# Reading an antibody interface with ribosomal protein uL29

Target, bacterial large ribosomal subunit protein uL29: MSKIADFKELTIKELEARKSELRHEAFNLRIQQQGGQLEKPHLLRSIRRDAARIETVLAEKRNAAKSAK

Starting antibody Fv: VH: EVKLVESGGGLVKPGGSLKLSCAASGFNFGVYKMSWVRQTADKRLEWVASILFSEYTYYSGSVKGRFTISRDIARNILYLQMSSLRSEDTAMYYCARVGLIDLATDYWGQGTLVTVSA VL: DVVVTQTPLSLPVSLGDQASISCRSSQSLLDPEGNNRLEWYLQKPGQSPKLLIYKASNRASGVPDRFSGSGSGTDFTLKISRVEAEDLGVYYCFQGTFYPYTFGGGTKLEIK

Backbone model:
């Protein structure tokens, strides 16, 4: 399980890439769900929570980057 | 420097089990997506399984229900538990890291050979 | 499952030639973010595969600019503008848009 503190050590580019990875996982899980093959529906909820954590950290880093320049 | 070192391969009879290990170093292991990819004697590559964080696991159809990908984050070890092995599972098994920026497999281990033969 | 088909299976060349390898996907590899998750790998004899190209056209770190990837949707190409001896080996395309992820069958680049 990823923690918000671990995400804070990543750069904006790395966090954007991680967010893209989670969107990719959600996309594929939704395809499985539509085909009736999703065996672990809690994974979609967990992915959504992790994405929200990453969005929070991105917002903080983006604001800090703007303030630094 | 990123290092991935596989071990645990060997000769096993059909129906048998093996557990592969991959020792990882040089990066923050627990936050990277990790995969197993195998290569058969005819040089074909097949993605086997991936793990993103400890609870997001995905499998190829050929191994689903027989193989389990897992990891020990504290020890930086990726595992592949293989059960109900078939001759078709004979391959070189690679440990692989999915990069954070390219989102592609940027580091591969040297591989460990699994031979399933009567 | 998404099938990716490489052609040719064997590509004999002379050093200095241009080489071109095709990868065709059974369905579009565009993801919801507009990226084609199509990758190219080179496996030299006795070595593990190494990433050459990601997201169809981006060179991985350290990959010479004589390698280029192109294409979108279902049709993709890897080009090598001037083949060198270090480029010999087997090239694989790979789709990472849909589970299960799938590799092409490989193209062996070898000396004529």
């Amino acid at each position: 399980m990823s923690k918000i503190a671990d995400f804070k050590e990543l750069t904006i580019k790395e966090l954007e890439a991680r967010k893209s990875e989670l969107r990719h996982e959600a996309f594929n899980l939704r395809i499985q769900q539509q085909g009736g093959q999703l065996e672990k529906p809690h994974l979609l909820r967990s992915i959504r929570r992790d994405a929200a954590r990453i969005e929070t950290v991105l917002a903080e880093k983006r604001n800090a980057a703007k303030s630094a320049k | 420097e990123v290092k991935l070192v596989e071990s645990g391969g060997g000769l096993v009879k059909p129906g048998g089990s093996l557990k592969l290990s991959c020792a990882a170093s040089g990066f923050n292991f627990g936050v990277y997506k990790m995969s197993w990819v195998r290569q058969t004697a005819d040089k074909r590559l097949e993605w086997v399984a991936s793990i993103l964080f400890s609870e997001y696991t995905y499998y190829s159809g050929s191994v689903k229900g027989r193989f389990t990908i897992s990891r020990d984050i504290a020890r930086n070890i990726l595992y592949l538990q293989m059960s109900s092995l078939r001759s078709e599972d004979t391959a070189m098994y690679y440990c692989a890291r999915v990069g954070l920026i390219d989102l592609a497999t940027d580091y591969w281990g040297q591989g460990t050979l699994v031979t399933v033969s009567a | 499952d998404v099938v990716v088909t490489q052609t040719p299976l064997s590509l004999p060349v002379s050093l200095g030639d241009q080489a071109s390898i095709s990868c065709r996907s059974s369905q579009s590899l565009l993801d919801p973010e507009g990226n084609n998750r199509l990758e190219w790998y080179l496996q030299k004899p006795g070595q593990s595969p190494k990433l050459l190209i990601y997201k169809a056209s981006n060179r991985a770190s350290g990959v010479p600019d004589r390698f280029s990837g192109s294409g979108s949707g279902t049709d993709f190409t890897l080009k090598i503008s001037r083949v060198e001896a270090e480029d010999l080996g087997v090239y694989y395309c790979f789709q990472g848009t849909f589970y299960p992820y799938t590799f092409g069958g490989g193209t062996k680049l070898e000396i004529k």

The site is mostly helical. The heavy chain lies along Glu14, Arg18, Glu21 and Glu25 and reaches across to Leu43 and Ser46, while the light chain covers Arg23, His24, Phe27 and Asn28. Antibody residues carry H: or L: and are numbered sequentially along each chain; target residues have no prefix.

Every structure and binding effect here is computed, and none has been measured. Each mutant is compared with the parent sequence, the best design up to that point.

## The His24 region and the Phe7 patch

L:Y101R replaces a CDR-L3 tyrosine that packs against His24 and hydrogen-bonds to it. The swap is predicted to be harmless. Arginine only grazes His24 and Glu25, so the tyrosine's contacts seem dispensable.

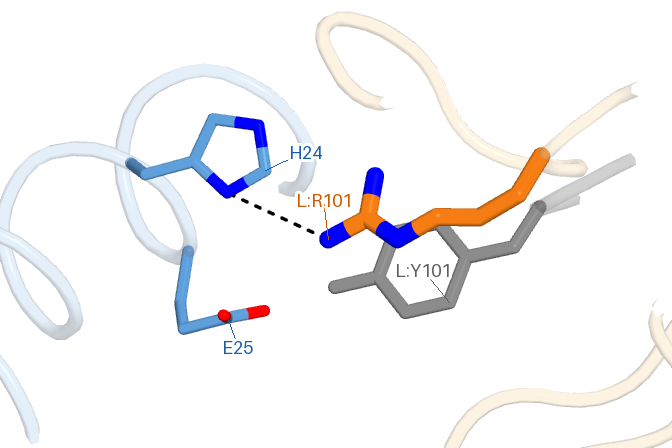
L:Y101R beside His24 and Glu25, with the old side chain gray, the new one orange and target residues blue. Only one of the repeated predictions is pictured each time, with dashes for its possible hydrogen bonds; a bond that most other predictions lack is treated as absent in the text.

L:T97L alters a residue that bonds to Asn28 through its backbone. The modelled interaction gets weaker. Leucine keeps that bond and adds packing on Phe27, so the contacts do not explain the loss.

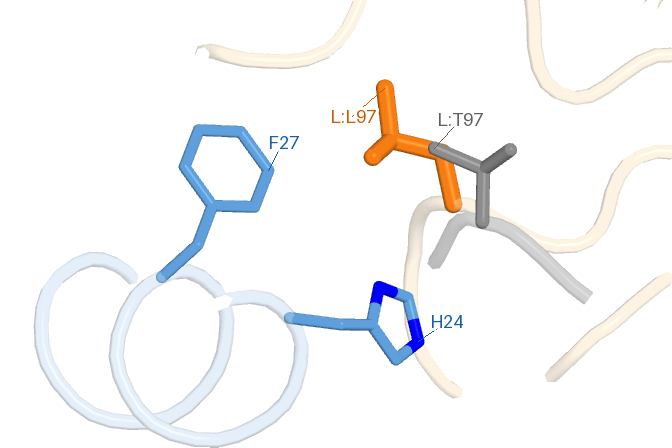
L:T97L with His24 and Phe27.

H:F53L removes a CDR-H2 ring resting on Phe7 and Arg18. Predicted binding holds steady. Leucine covers both, suggesting that an aliphatic side chain can serve here, although two neighbors lose polar contacts with Glu25.

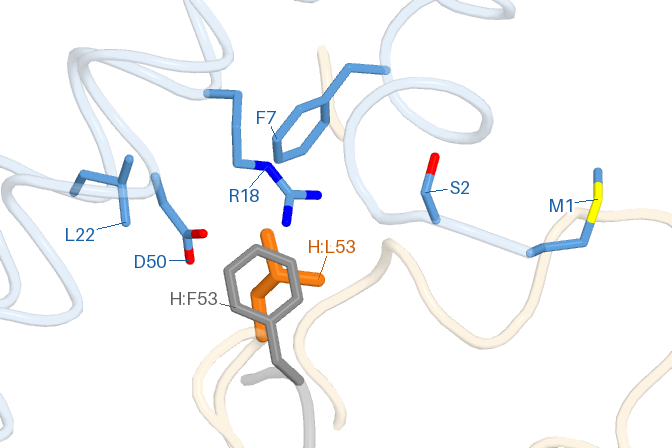
H:F53L among Phe7, Arg18, Leu22 and Asp50.

L:R37Y changes a CDR-L1 arginine lying against His24. The result is a predicted loss. Tyrosine still packs there, but hydrogen bonds from H:Tyr58 to Glu25 and from L:Tyr101 to His24 disappear, so the cost may be indirect.

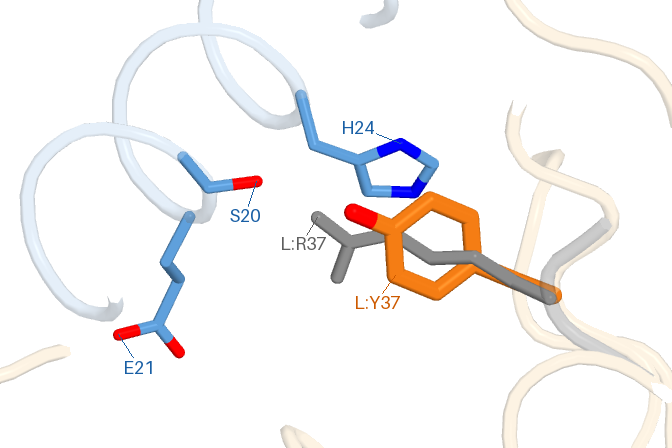
L:R37Y with Ser20, Glu21 and His24.

L:Y101T puts a small residue in place of the tyrosine on His24. The modelled interaction is about as strong as before. Threonine makes no lasting contact, further evidence that this position contributes little. As with arginine, the L:Thr97 backbone picks up a bond to His24, perhaps compensating.

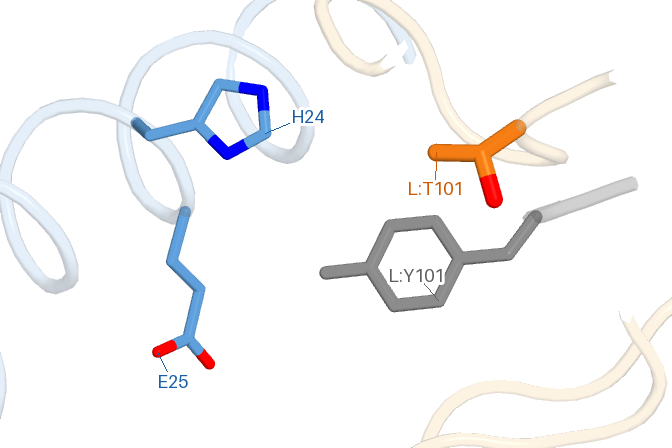
L:Y101T near His24 and Glu25.

## The helix face from Ala17 to Glu25

H:L103I/L:E33G changes a CDR-H3 leucine on Ala17 and a CDR-L1 glutamate that bonds to Ser20 and forms a salt bridge with Arg23. Together they are predicted to be harmless. Isoleucine packs on Glu21, while glycine scarcely reaches Arg23. The salt bridge may be worth little, or new contacts elsewhere may offset its removal.

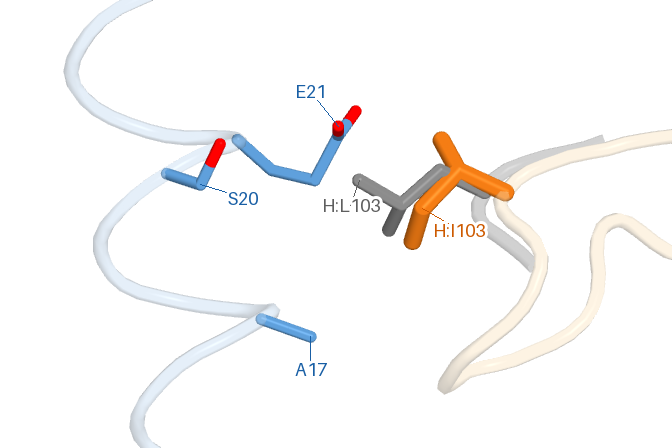
H:L103I with Ala17, Ser20 and Glu21.

H:L52R/H:L103A replaces two leucines, which touch Glu25 and Ala17 respectively. This mutant brings a predicted gain and becomes the parent sequence. H:Arg52 keeps the packing and takes over a salt bridge to Glu25 from H:Lys33, while H:Ala103 settles against Glu21. Arginine suits an acidic neighbor, and alanine may let CDR-H3 sit closer, as H:Ile101 now reaches Glu14. Neither swap can be credited alone.

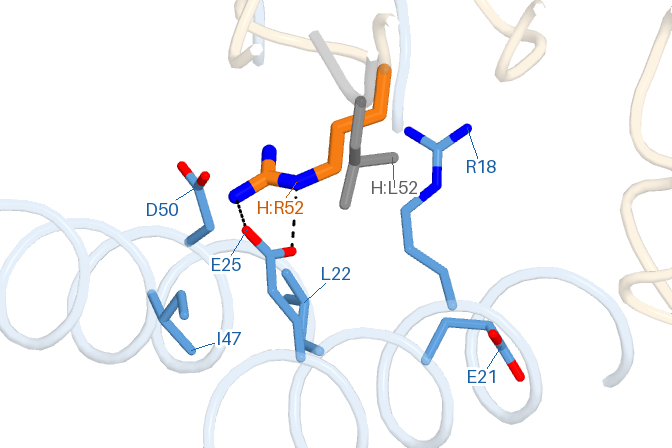
H:L52R with Arg18, Glu21, Leu22 and Glu25.

L:D31S changes an aspartate that only brushes His24. There is no clear predicted change. Serine is just as peripheral. L:Glu33 loses its bonds to Ser20 and Arg23, again without an evident net cost, while CDR-H2 gains contacts at the target's N-terminus.

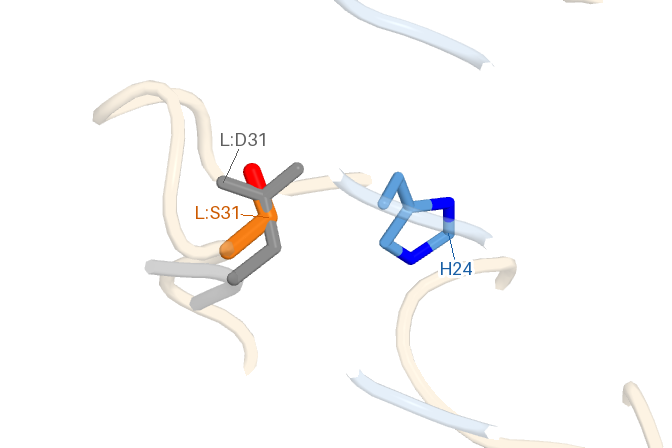
L:D31S near His24.

## CDR-H2, CDR-L3 and their neighbors

H:F53N/H:Y56E replaces two CDR-H2 aromatics. In this parent, the phenylalanine covers Phe7, Arg18 and Leu22, and the tyrosine packs on Leu43 and Ser46 and bonds to the latter. The pair is predicted to be harmful. Asparagine makes only a hydrogen bond to Arg18, while glutamate retains the Leu43 contact and Ser46 bond. Lost hydrophobic cover is a plausible cause, as is extra negative charge near Asp50.

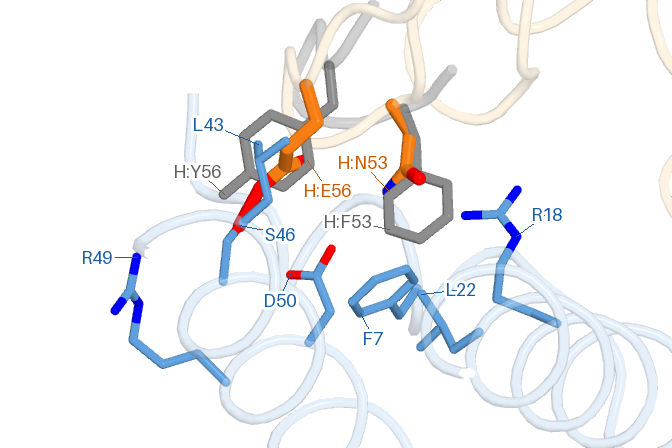
H:F53N/H:Y56E with Phe7, Arg18, Leu22, Leu43, Ser46 and Asp50.

L:T97S trims a methyl group from the threonine whose backbone now bonds to both His24 and Asn28. The modelled interaction weakens, though both bonds survive. Since leucine also fares worse, threonine's beta-branched shape may help hold the loop in position.

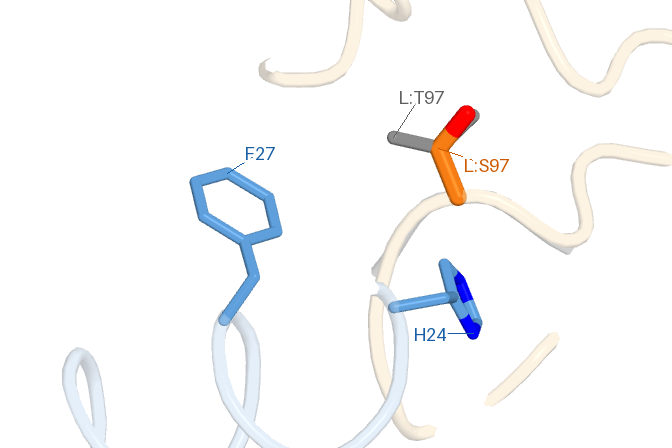
L:T97S with His24 and Phe27.

H:N28K/H:F53W changes a CDR-H1 asparagine bonded to Glu9, along with the ring on Phe7, Arg18 and Leu22. The combination is predicted to be neutral. Lysine forms a salt bridge with Glu9, and tryptophan keeps Arg18 and Leu22 but leaves Phe7. Each swap may be tolerated, or their effects may cancel.

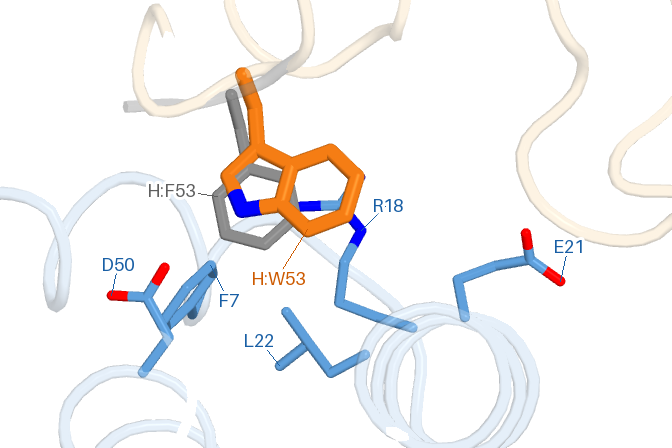
H:F53W with Phe7, Arg18, Glu21 and Leu22.

## CDR-H3 and CDR-L1 along the helix

H:A103V/L:P32F enlarges an alanine on Glu21 and a proline on Phe27. A predicted loss follows. Valine has no stable target contact, whereas phenylalanine spreads over Arg23, His24 and Phe27. That added packing may not repay the lost Glu21 contact or the loop rigidity that proline provides.

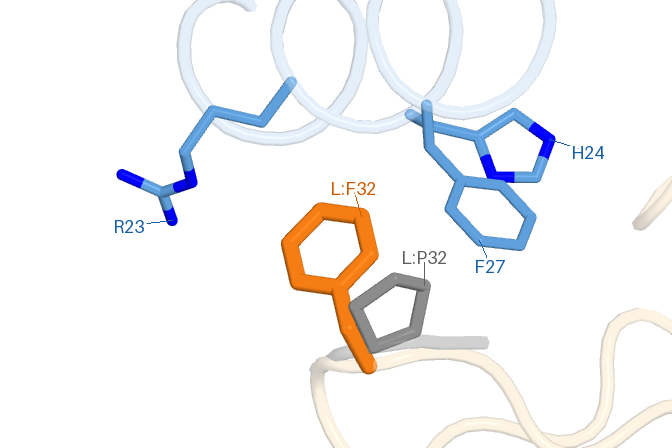
L:P32F with Arg23, His24 and Phe27.

H:I101F replaces the CDR-H3 isoleucine on Lys13 and Glu14. The modelled interaction stays level. The ring keeps both contacts and adds Ala17, but H:Phe53 leaves Phe7 and H:Ala103 leaves Glu21, so the extra bulk seems to trade one contact for another.

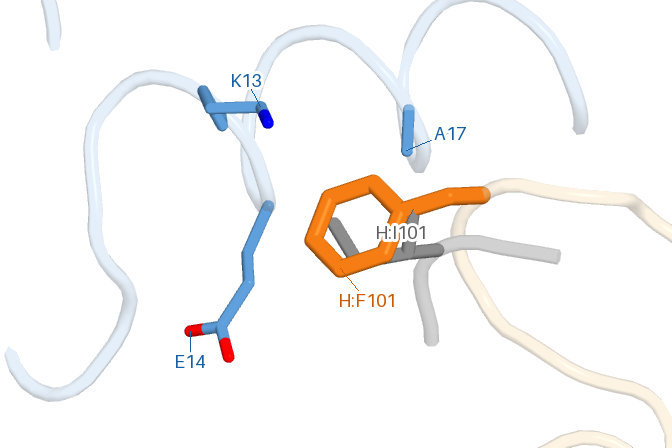
H:I101F with Lys13, Glu14 and Ala17.

## Glu21 and Glu25

H:R52L/L:R37K changes two arginines. H:Arg52 pairs with Glu25, and L:Arg37, besides packing on His24, now pairs with Glu21. The modelled interaction gets weaker. Leucine packs on both glutamates and lysine hardly touches His24, leaving neither salt bridge. The antibody also shifts on the target and CDR-H3 loses contacts, so the arginines may help set its position.

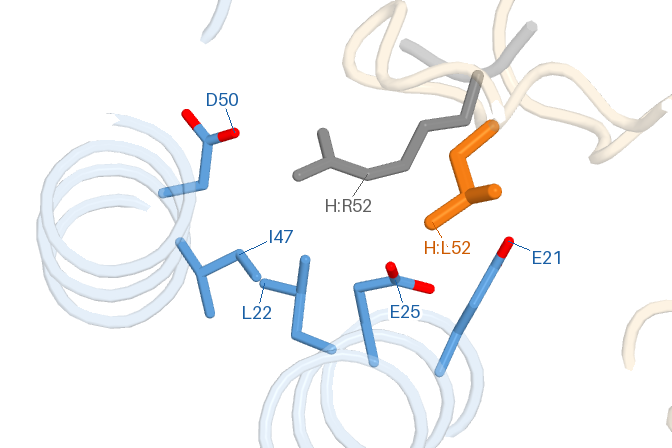
H:R52L with Glu21, Leu22 and Glu25.

H:R52I/L:R37F gives hydrophobic replacements to the same arginines, the partners of Glu25 and Glu21. This pair is predicted to be harmless. Isoleucine packs on Glu25 and phenylalanine on His24. H:Lys33 resumes its salt bridge to Glu25 and H:Glu55 gains one to Lys3, which may compensate. Neither arginine appears essential, and after the earlier tyrosine result, rings at L:37 have no consistent effect.

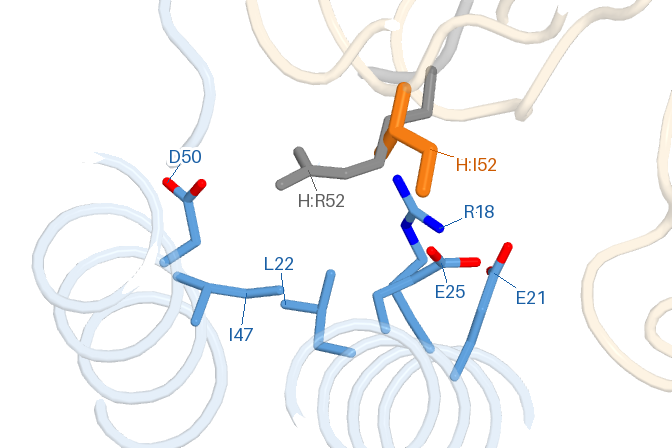
H:R52I with Arg18, Glu21, Leu22 and Glu25.

## Ser46 and the N-terminal region

H:G30S/H:Y56H changes a CDR-H1 glycine with no steady contact and the tyrosine on Leu43 and Ser46. The mutant is predicted to be helpful and becomes the parent sequence. Serine bonds to Asp6. Histidine keeps the Leu43 packing and Ser46 bond and adds a bond to Glu25, its two ring nitrogens plausibly linking the two helices. Either swap, or both, could supply the gain.

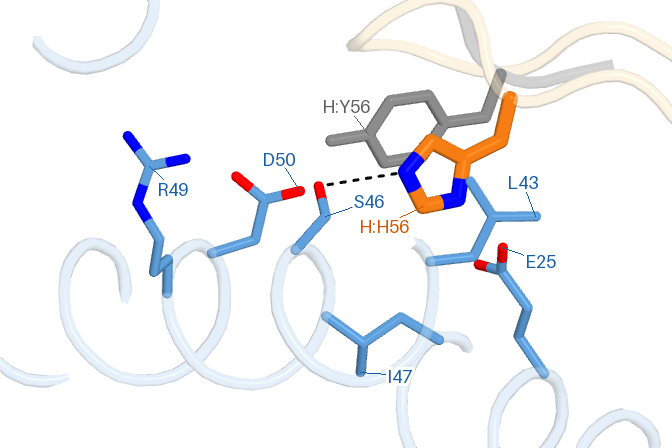
H:Y56H with Glu25, Leu43, Ser46 and Asp50.

H:V31L lengthens a CDR-H1 valine that packs on Asp6 and Leu10 and bonds to Arg18 through its backbone. The modelled interaction gets stronger, and the swap is kept. Leucine has the same partners, so contacts alone do not explain the gain; it may simply fill the space more snugly.

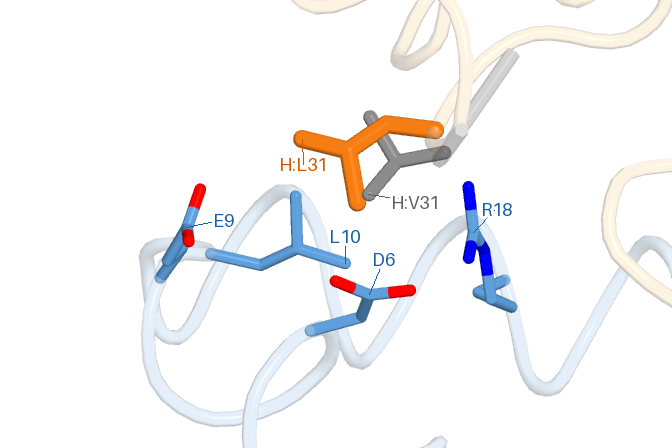
H:V31L with Asp6, Glu9, Leu10 and Arg18.

## What uL29 wants from a binder

The best design carries H:G30S/H:V31L/H:L52R/H:Y56H/H:L103A and an unchanged light chain. It shows a large predicted gain over the start, with a confidently modelled interface, although the H:Ser30 bond to Asp6 is no longer evident.

Final sequence: VH: EVKLVESGGGLVKPGGSLKLSCAASGFNFSLYKMSWVRQTADKRLEWVASIRFSEHTYYSGSVKGRFTISRDIARNILYLQMSSLRSEDTAMYYCARVGLIDAATDYWGQGTLVTVSA VL: DVVVTQTPLSLPVSLGDQASISCRSSQSLLDPEGNNRLEWYLQKPGQSPKLLIYKASNRASGVPDRFSGSGSGTDFTLKISRVEAEDLGVYYCFQGTFYPYTFGGGTKLEIK

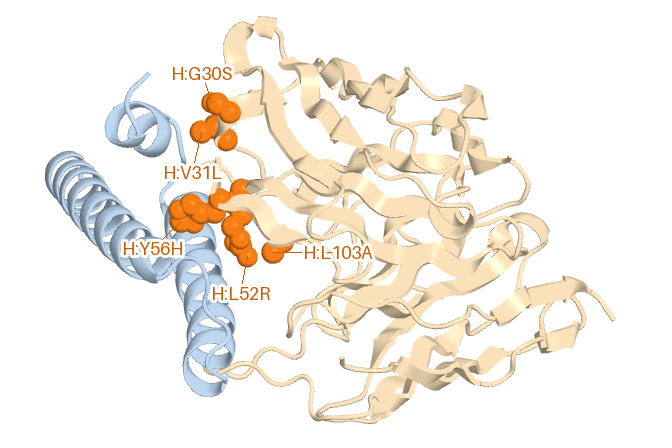
The final complex, with the target pale blue, the antibody pale orange and side chains that differ from the start as orange spheres.

The predictions favor surrounding Glu25 with hydrogen-bond donors and positive charge, here H:Arg52, H:His56 and H:Tyr58, though H:Lys33 may substitute for the arginine. They favor leucine at H:31 against Asp6 and Leu10, and a sizeable hydrophobic side chain at H:53 over Phe7, Arg18 and Leu22. Alanine at H:103 and serine at H:30 are supported only as members of pairs.

On the light chain, the predictions favor keeping threonine at L:97, in the loop whose backbone bonds to His24 and Asn28 and whose L:Phe98 covers Phe27 and Ile31. Arginine at L:37 supplies a partner for Glu21. L:31, L:101 and H:101 appear more permissive.

The swaps to avoid, by these predictions, are leucine or serine at L:97, tyrosine at L:37, and the pairs H:F53N/H:Y56E, H:A103V/L:P32F and H:R52L/L:R37K. Extra bulk that merely reaches more target residues gives no reliable predicted gain.